# Minibinder variants against the Pseudomonas pyocin S6 family toxin immunity protein

The target was a pyocin S6 family toxin immunity protein from Pseudomonas.

Target sequence: MKREFLYISGFLRDDGGDDSLKYELEVPSEFQSAVLAVMGWESLDGSQGYGWELTPDQVAQISAALGQRLPTALSLFIETLVSD

Starting binder sequence: QSPKEYIDKILSALEKIKKKFGDDKEIVELADILIDKAKELKSIETSLLKPILFVKRYINILANNVDDPARVIFLLRNIILNLDALIEEAKSQ

Modelled complex:
Amino acid sequence: MKREFLYISGFLRDDGGDDSLKYELEVPSEFQSAVLAVMGWESLDGSQGYGWELTPDQVAQISAALGQRLPTALSLFIETLVSD
Amino acid sequence: QSPKEYIDKILSALEKIKKKFGDDKEIVELADILIDKAKELKSIETSLLKPILFVKRYINILANNVDDPARVIFLLRNIILNLDALIEEAKSQ
Repeated sequence: MKREFLYISGFLRDDGGDDSLKYELEVPSEFQSAVLAVMGWESLDGSQGYGWELTPDQVAQISAALGQRLPTALSLFIETLVSD
Repeated sequence: QSPKEYIDKILSALEKIKKKFGDDKEIVELADILIDKAKELKSIETSLLKPILFVKRYINILANNVDDPARVIFLLRNIILNLDALIEEAKSQ
């Protein structure tokens, strides 16, 4: 049975050759609904298979919903990952 | 920094993954699937710059920074979903 979850990843903003992952967070299931609401998605299917760059407003709202500060100096992306 | 330039970097990094994990038939098969999809996406005129950059970054992480074959397989399978979505979006434009 497949497990789906929201996942946030962070990279340096410039494309200067360092593609290393600087931040990652698997969104805990208890916060999933709040994070989907920030994205304007009714379900995990709302991601449509994309990695979506978070706007500064979305970063702030997700940080508030999670009760933790997301990095504001990185380019952050959110996606739905599927695990077997 | 164009979509096609990023796609060429994706293709180069996928060849690196095949060399690094050449003993793992599943990784090689998944990488070959991604190579075909990246070539398909390259053939489509598109303005989808940031979503393609995101894929390029993840494939470079796999090529350079991930040694666990199970994690490589997990991420390659999810990148296939990413590229399929990008191809469909590019075709709709």

Every structure and outcome here reflects how a predictive model saw the interface, and none was measured in a lab.

## The target's V82 strand and G49 loop

The first variant carried N78->I on binder helix 4, where N78 lay against target L81 and hydrogen-bonded to the backbone of target V82. The predicted effect was to weaken binding greatly relative to the starting design. The variant could not be placed reliably on the target. Isoleucine has no side-chain amide, so losing the bond to the strand was a likely cause.

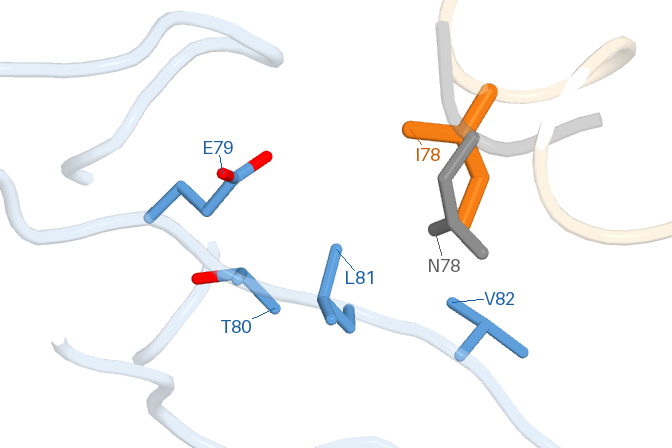
Binder mutation N78->I, with the old side chain in gray, the new one in orange, and target E79, T80, L81 and V82 in blue. Here and below, any dashes link polar atoms that lie close in one sampled model; some don't hold up in repeat predictions, and the text doesn't count them.

Y58->D on helix 3 was paired with N82->H on helix 4. Binder Y58 had hydrogen-bonded to target Y7 and touched S9 and F11, while binder N82 bonded to the backbone of target G49. The binder bearing both was predicted to stick far worse than the running best. No dependable complex emerged. An aspartate near target E79 might have been repelled, but the histidine could also have been responsible.

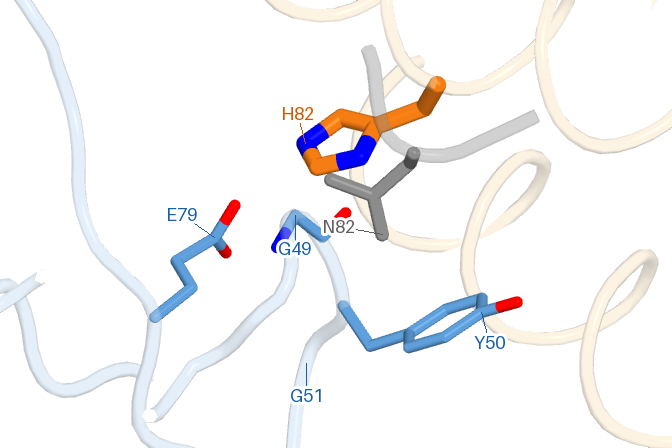
Binder mutation N82->H beside target G49, Y50, G51 and E79.

## The target's aspartate loop and the flanks of the site

K56->Y and R57->I changed neighbors on helix 3. Binder K56 had formed salt bridges with target D15 and D19. Binder R57 also paired with D19, rested on target F11 and hydrogen-bonded to the target backbone at L12 and D14. Our calculations indicated that the pair strongly disfavored complex formation. They gave no trustworthy contacts, but removing positive charge beside an acidic loop plausibly did the damage.

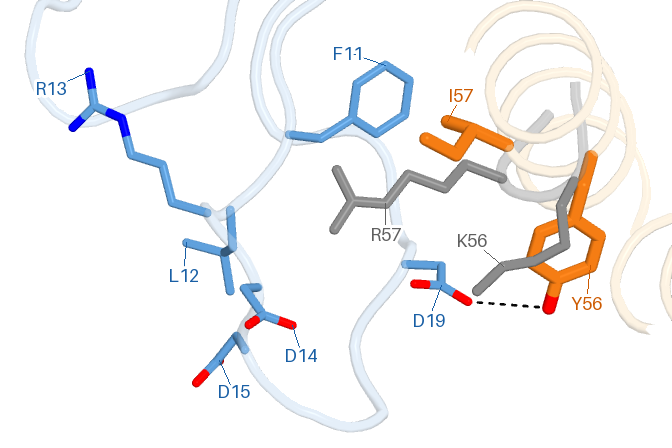
Binder mutations R57->I and K56->Y with target F11, L12, R13, D14, D15 and D19.

A85->N replaced a helix 4 alanine that sat against target G49 and Y50. Its modelled effect was to weaken binding. The binder's placement became uncertain, perhaps because a spot that suited a methyl group had too little room for a larger, polar amide.

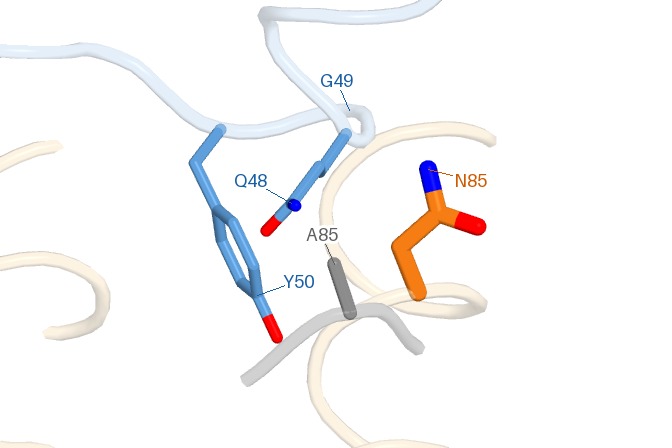
Binder mutation A85->N next to target Q48, G49 and Y50.

K9->F on helix 1 came with K56->R. Binder K9 had no lasting contact with the target, whereas K56 paired with target D15 and D19. This binder was expected to hold the target less well than the running best. It had no well-defined bound position, so contacts did not explain the result. Arginine preserved the charge at 56, leaving its different shape or the new phenylalanine as possible causes.

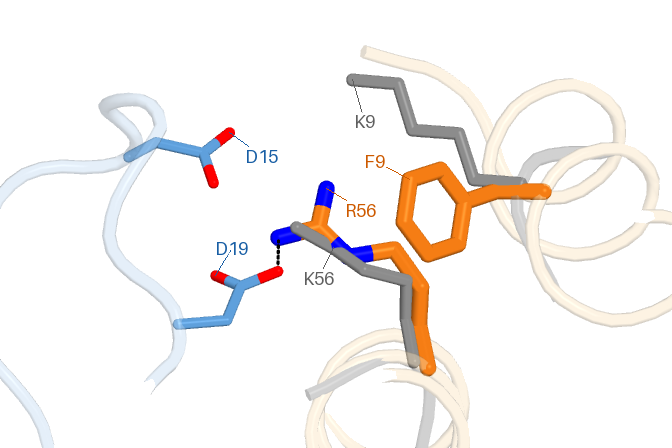
Binder mutations K56->R and K9->F, shown with target D15 and D19.

F74->R and L86->K both lay on helix 4, where F74 had covered target L81 and S83 and L86 had leaned on target Y50. The calculations indicated that together they heavily disfavored the complex. No reliable arrangement was found. Each mutation put a charge where a hydrophobic side chain had met the target, which probably cost nonpolar packing, though their shares could not be separated.

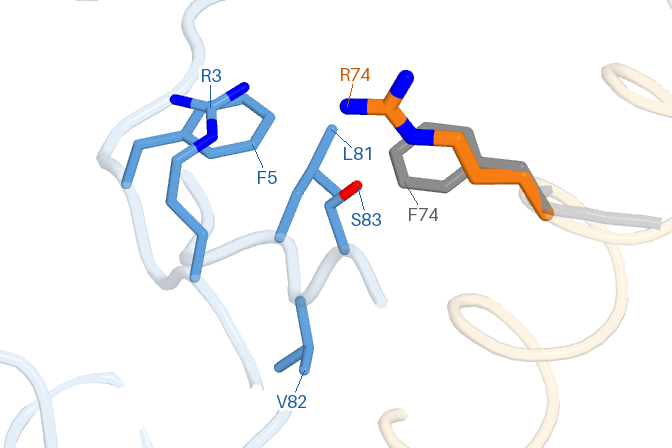
Binder mutation F74->R, overlaid on the earlier design's pose, with target R3, F5, L81, V82 and S83.

P51->M and Y58->V were combined on helix 3. Binder P51 made no consistent contact, and Y58 reached target Y7, S9 and F11. Their predicted effect was weaker binding. The bound geometry was unresolved. A short, nonpolar valine may have been unable to reach polar partners on the target's strands, although an effect of the methionine could not be excluded.

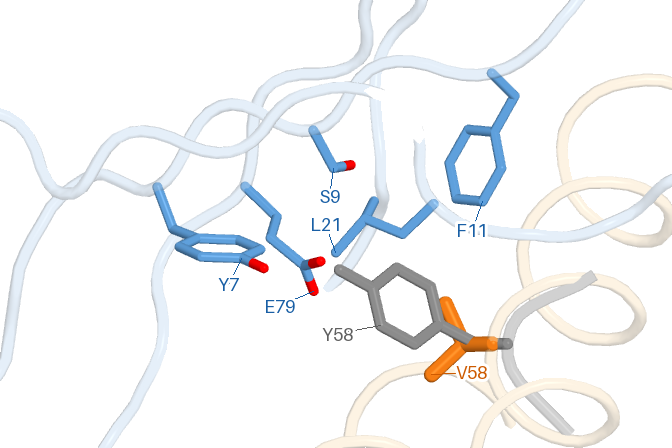
Binder mutation Y58->V among target Y7, S9, F11, L21 and E79.

R57->K was tried with I61->D, a turn further along helix 3. Binder R57 had engaged target F11, D19 and the backbone of L12 and D14, while binder I61 lay against target F11, S20 and L21. The binder bearing both was predicted to stick far better than the starting design, and it became the running best.

K57 kept the arginine's contacts. D61 left target F11, stayed against S20 and L21, and gained a hydrogen bond to the L21 backbone. Nearby, binder Y58 gave up target Y7 and S9 to touch and hydrogen-bond with E79. A carboxylate is a good acceptor for a backbone NH, so the bond to L21 may have mattered, but neither mutation was tested alone.

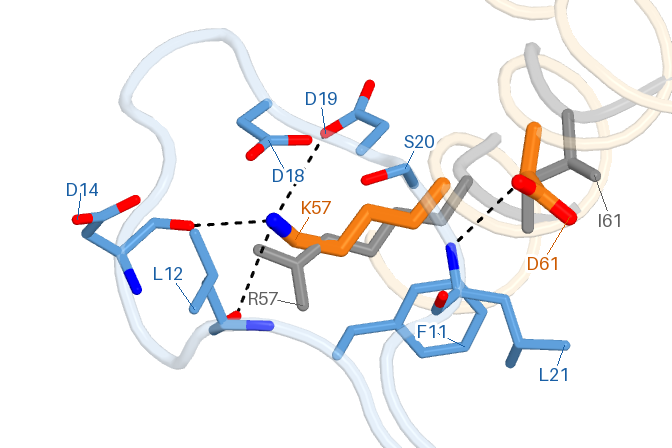
Binder mutations R57->K and I61->D with target F11, L12, D14, D18, D19, S20 and L21.

## Along helix 4 and the middle of helix 3

N78->F put an aromatic ring in place of the binder amide that touched target L81 and bonded to the V82 backbone. Our calculations indicated that it strongly disfavored association. F78 lay against target E79 and L81 without the backbone bond. Binder Y58 also lost its hold on target E79, and binder R77 its salt bridge to target D84. Added nonpolar surface apparently could not repay those polar interactions.

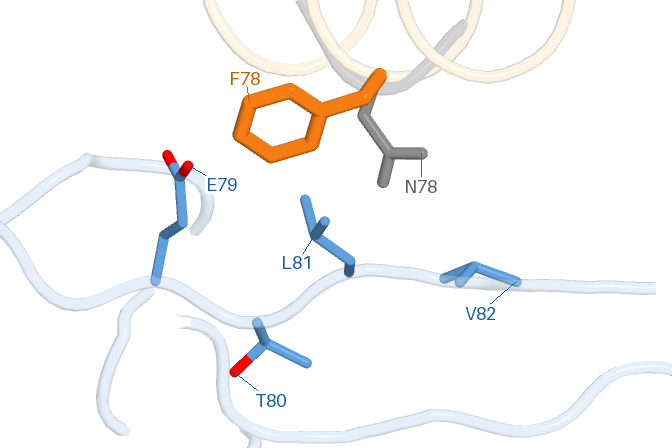
Binder mutation N78->F against target E79, T80, L81 and V82.

K57->E and N60->Y both faced the target's aspartate loop. Binder K57 had contacted target F11, bonded to the L12 and D14 backbone and formed a salt bridge with D19, to which binder N60 also hydrogen-bonded. The computed effect was a large weakening of binding. No convincing bound structure resulted. Glutamate probably repelled the acidic loop, and tyrosine may have disrupted the bond from position 60 as well.

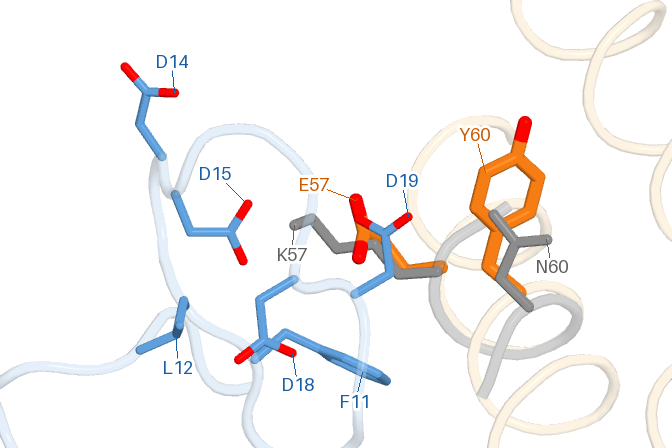
Binder mutations K57->E and N60->Y with target F11, L12, D14, D15, D18 and D19.

L81->P altered binder L81 on helix 4, which only grazed target G49 and V82. This binder was predicted to stick about as well as the running best and was not carried forward. P81 just brushed target G49, while binder N82 lost its bond to that residue and binder Y58 lost contact with target E79. Proline also tends to strain helices, so the tolerance was not explained by the contacts.

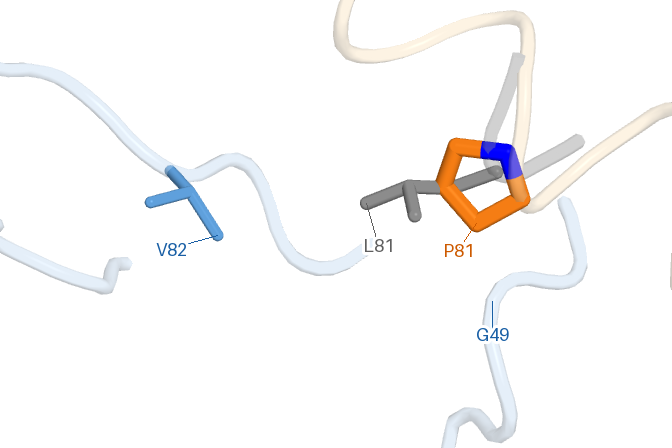
Binder mutation L81->P near target G49 and V82.

E89->Q removed a charge near the end of helix 4, where E89 had rested against target Y50. The calculations found it roughly neutral toward complex formation, and the running best was retained. Q89 made no persistent contact, suggesting that this edge of the interface contributed little.

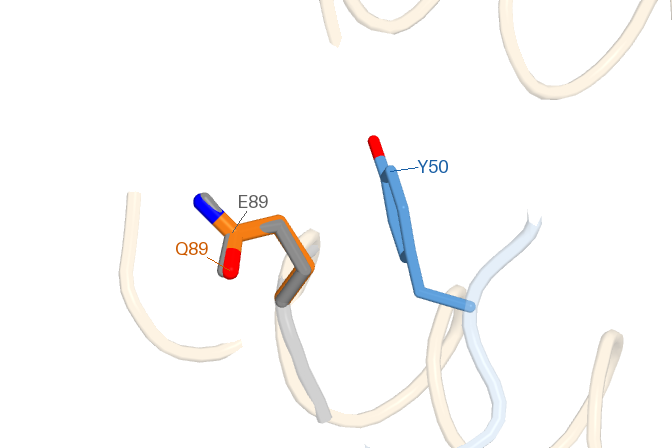
Binder mutation E89->Q beside target Y50.

L53->Y on helix 3 accompanied F74->T on helix 4. Binder L53 had only skimmed target D15, while F74 sat on target L81 and S83. Their predicted effect was to weaken binding sharply. Y53 settled against target D15, T74 scarcely reached target V82 and S83, and binder K57 lost its bond to the target's L12 backbone. Both variants lacking F74 fared badly, which pointed to a need for its large hydrophobic ring, though each carried a second mutation.

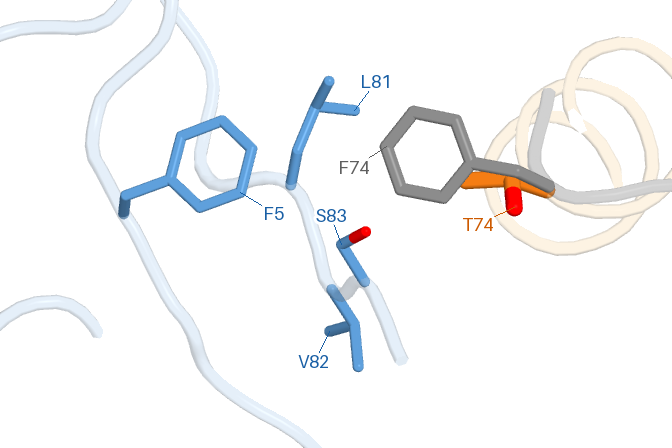
Binder mutation F74->T with target F5, L81, V82 and S83.

## The target's strands around E79 and the adjoining loops

Y58->K replaced the helix 3 tyrosine that, in the running best, touched target F11 and hydrogen-bonded to E79. The binder bearing it was predicted to stick better, and it became the new running best. K58 stayed against target F11 and formed a salt bridge with E79. Lysine likely suited the site because its long carbon chain preserved packing while its tip complemented the acid, a combination that neither aspartate nor valine had offered.

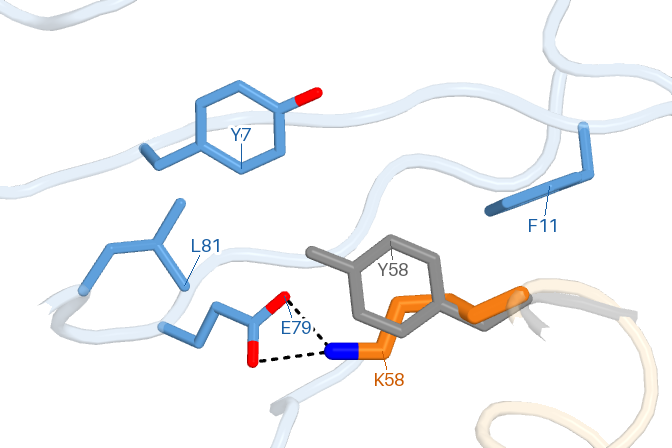
Binder mutation Y58->K among target Y7, F11, E79 and L81.

N78->W again changed the binder asparagine that met target L81 and the V82 backbone. Our calculations indicated that it greatly disfavored the complex. W78 hydrogen-bonded to target E79 and spread over T80, L81 and V82, but the backbone bond was gone and binder F74 lost contact with target S83. Together with the isoleucine and phenylalanine results, this suggested that a compact amide bonded to the strand was worth more than extra bulk.

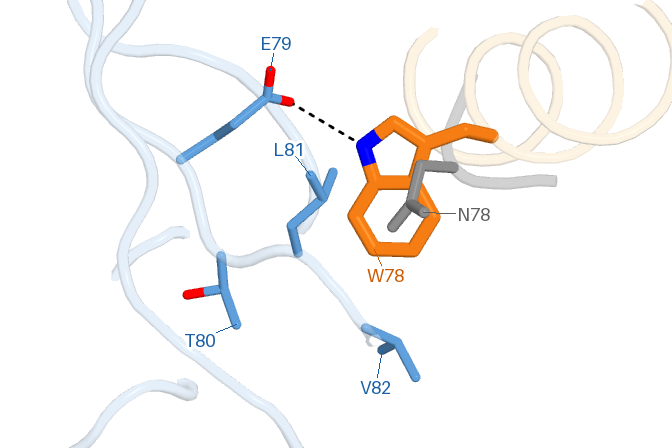
Binder mutation N78->W alongside target E79, T80, L81 and V82.

K50->L, early in helix 3, replaced a lysine that formed a salt bridge with target E53. Its modelled effect was to leave binding about as it was, and it was not kept. L50 lay against target E53 and F77, and binder N65 gained a hydrogen bond to target S20. These contacts may have offset the lost charge pair.

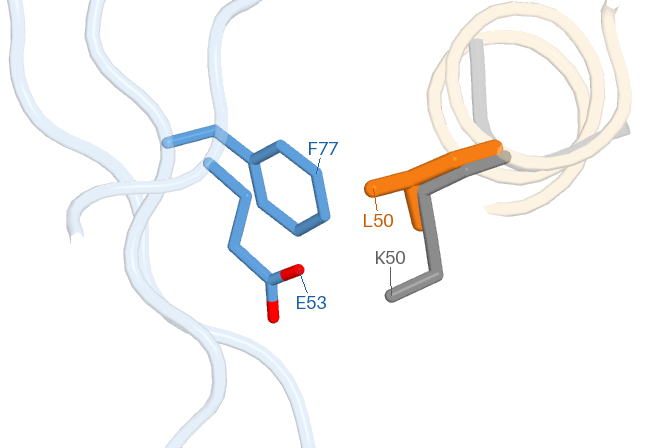
Binder mutation K50->L with target E53 and F77.

L53->V shortened a helix 3 residue in marginal contact with target D15. This binder was expected to hold the target about as well as the running best, which stayed in place. V53 had no regular partner, the backbone of binder A85 gained a hydrogen bond to target Y50, and binder K58 lost contact with target F11. The leucine seemed to have added little to the interface.

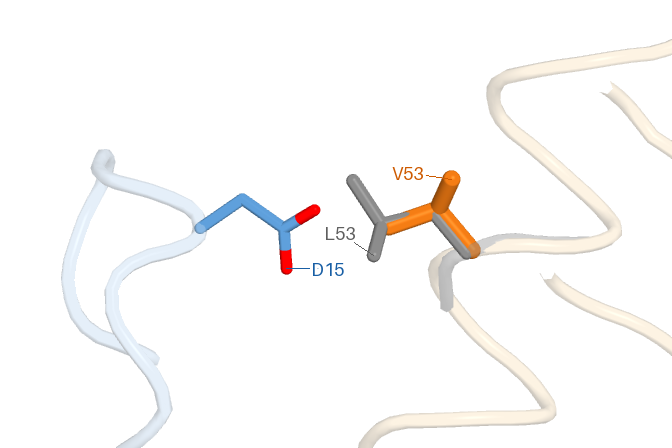
Binder mutation L53->V near target D15.

F54->S on helix 3 was combined with L75->F on helix 4. Binder F54 had contacted target F11, G51, F77 and E79, whereas L75 had no stable contact. The calculations indicated that the pair favored complex formation, and both mutations were kept.

S54 touched only target F77, and F75 met target Y7. Binder N65 gained a hydrogen bond to target S20 and binder L81 closed onto target V82, while binder K57 lost its bond to the target's D14 backbone and binder E89 left target Y50. The new aromatic contact may have helped, or the smaller serine may have let the helices settle differently, but no variant separated the two.

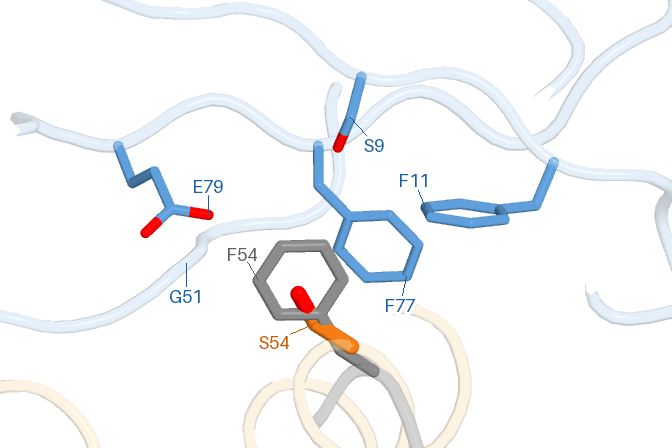
Binder mutation F54->S with target S9, F11, G51, F77 and E79.

## The whole interface

The best design overall carried F54->S, R57->K, Y58->K, I61->D and L75->F. It was predicted to bind far better than the starting design, and its interface was modelled with confidence.

Final binder sequence: QSPKEYIDKILSALEKIKKKFGDDKEIVELADILIDKAKELKSIETSLLKPILSVKKKINDLANNVDDPARVIFFLRNIILNLDALIEEAKSQ

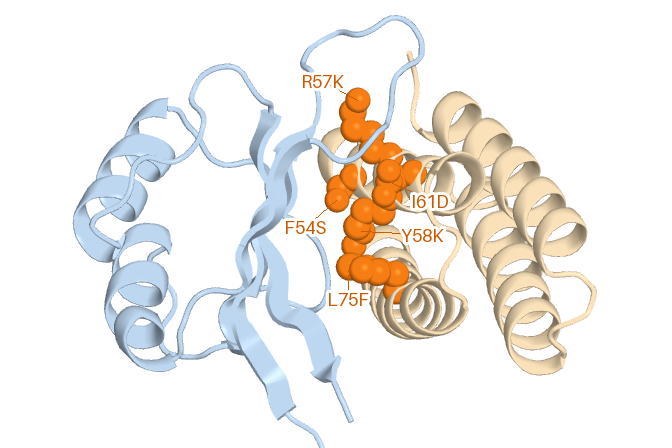
The final complex, with the target in pale blue, the binder in pale orange and the side chains that differ from the start as orange spheres.

On binder helix 3, the predictions favored polar side chains matched to the target's acids and backbone. Lysines at 56 and 57 faced the target's D15 and D19 loop, supported by binder N60, and a lysine at 58 paired with target E79. Aspartate at 61, introduced together with K57, bonded to the backbone of target L21.

On helix 4, they favored asparagine at 78 for the target's V82 backbone and a small residue at 85 against its G49 loop. With less certainty, since the evidence came from paired mutations, they favored an aromatic ring at 74 over target L81 and S83, asparagine at 82, leucine at 86 against target Y50, and phenylalanine at 75 combined with serine at 54.

Binder positions 50, 53, 81 and 89 each tolerated a substitution without predicted gain. The predictions argued most directly against hydrophobic replacements for N78 and a larger polar residue at 85. They also disfavored variants that removed positive charge from 56 or 57, put a short or acidic side chain at 58, or gave up the ring at 74.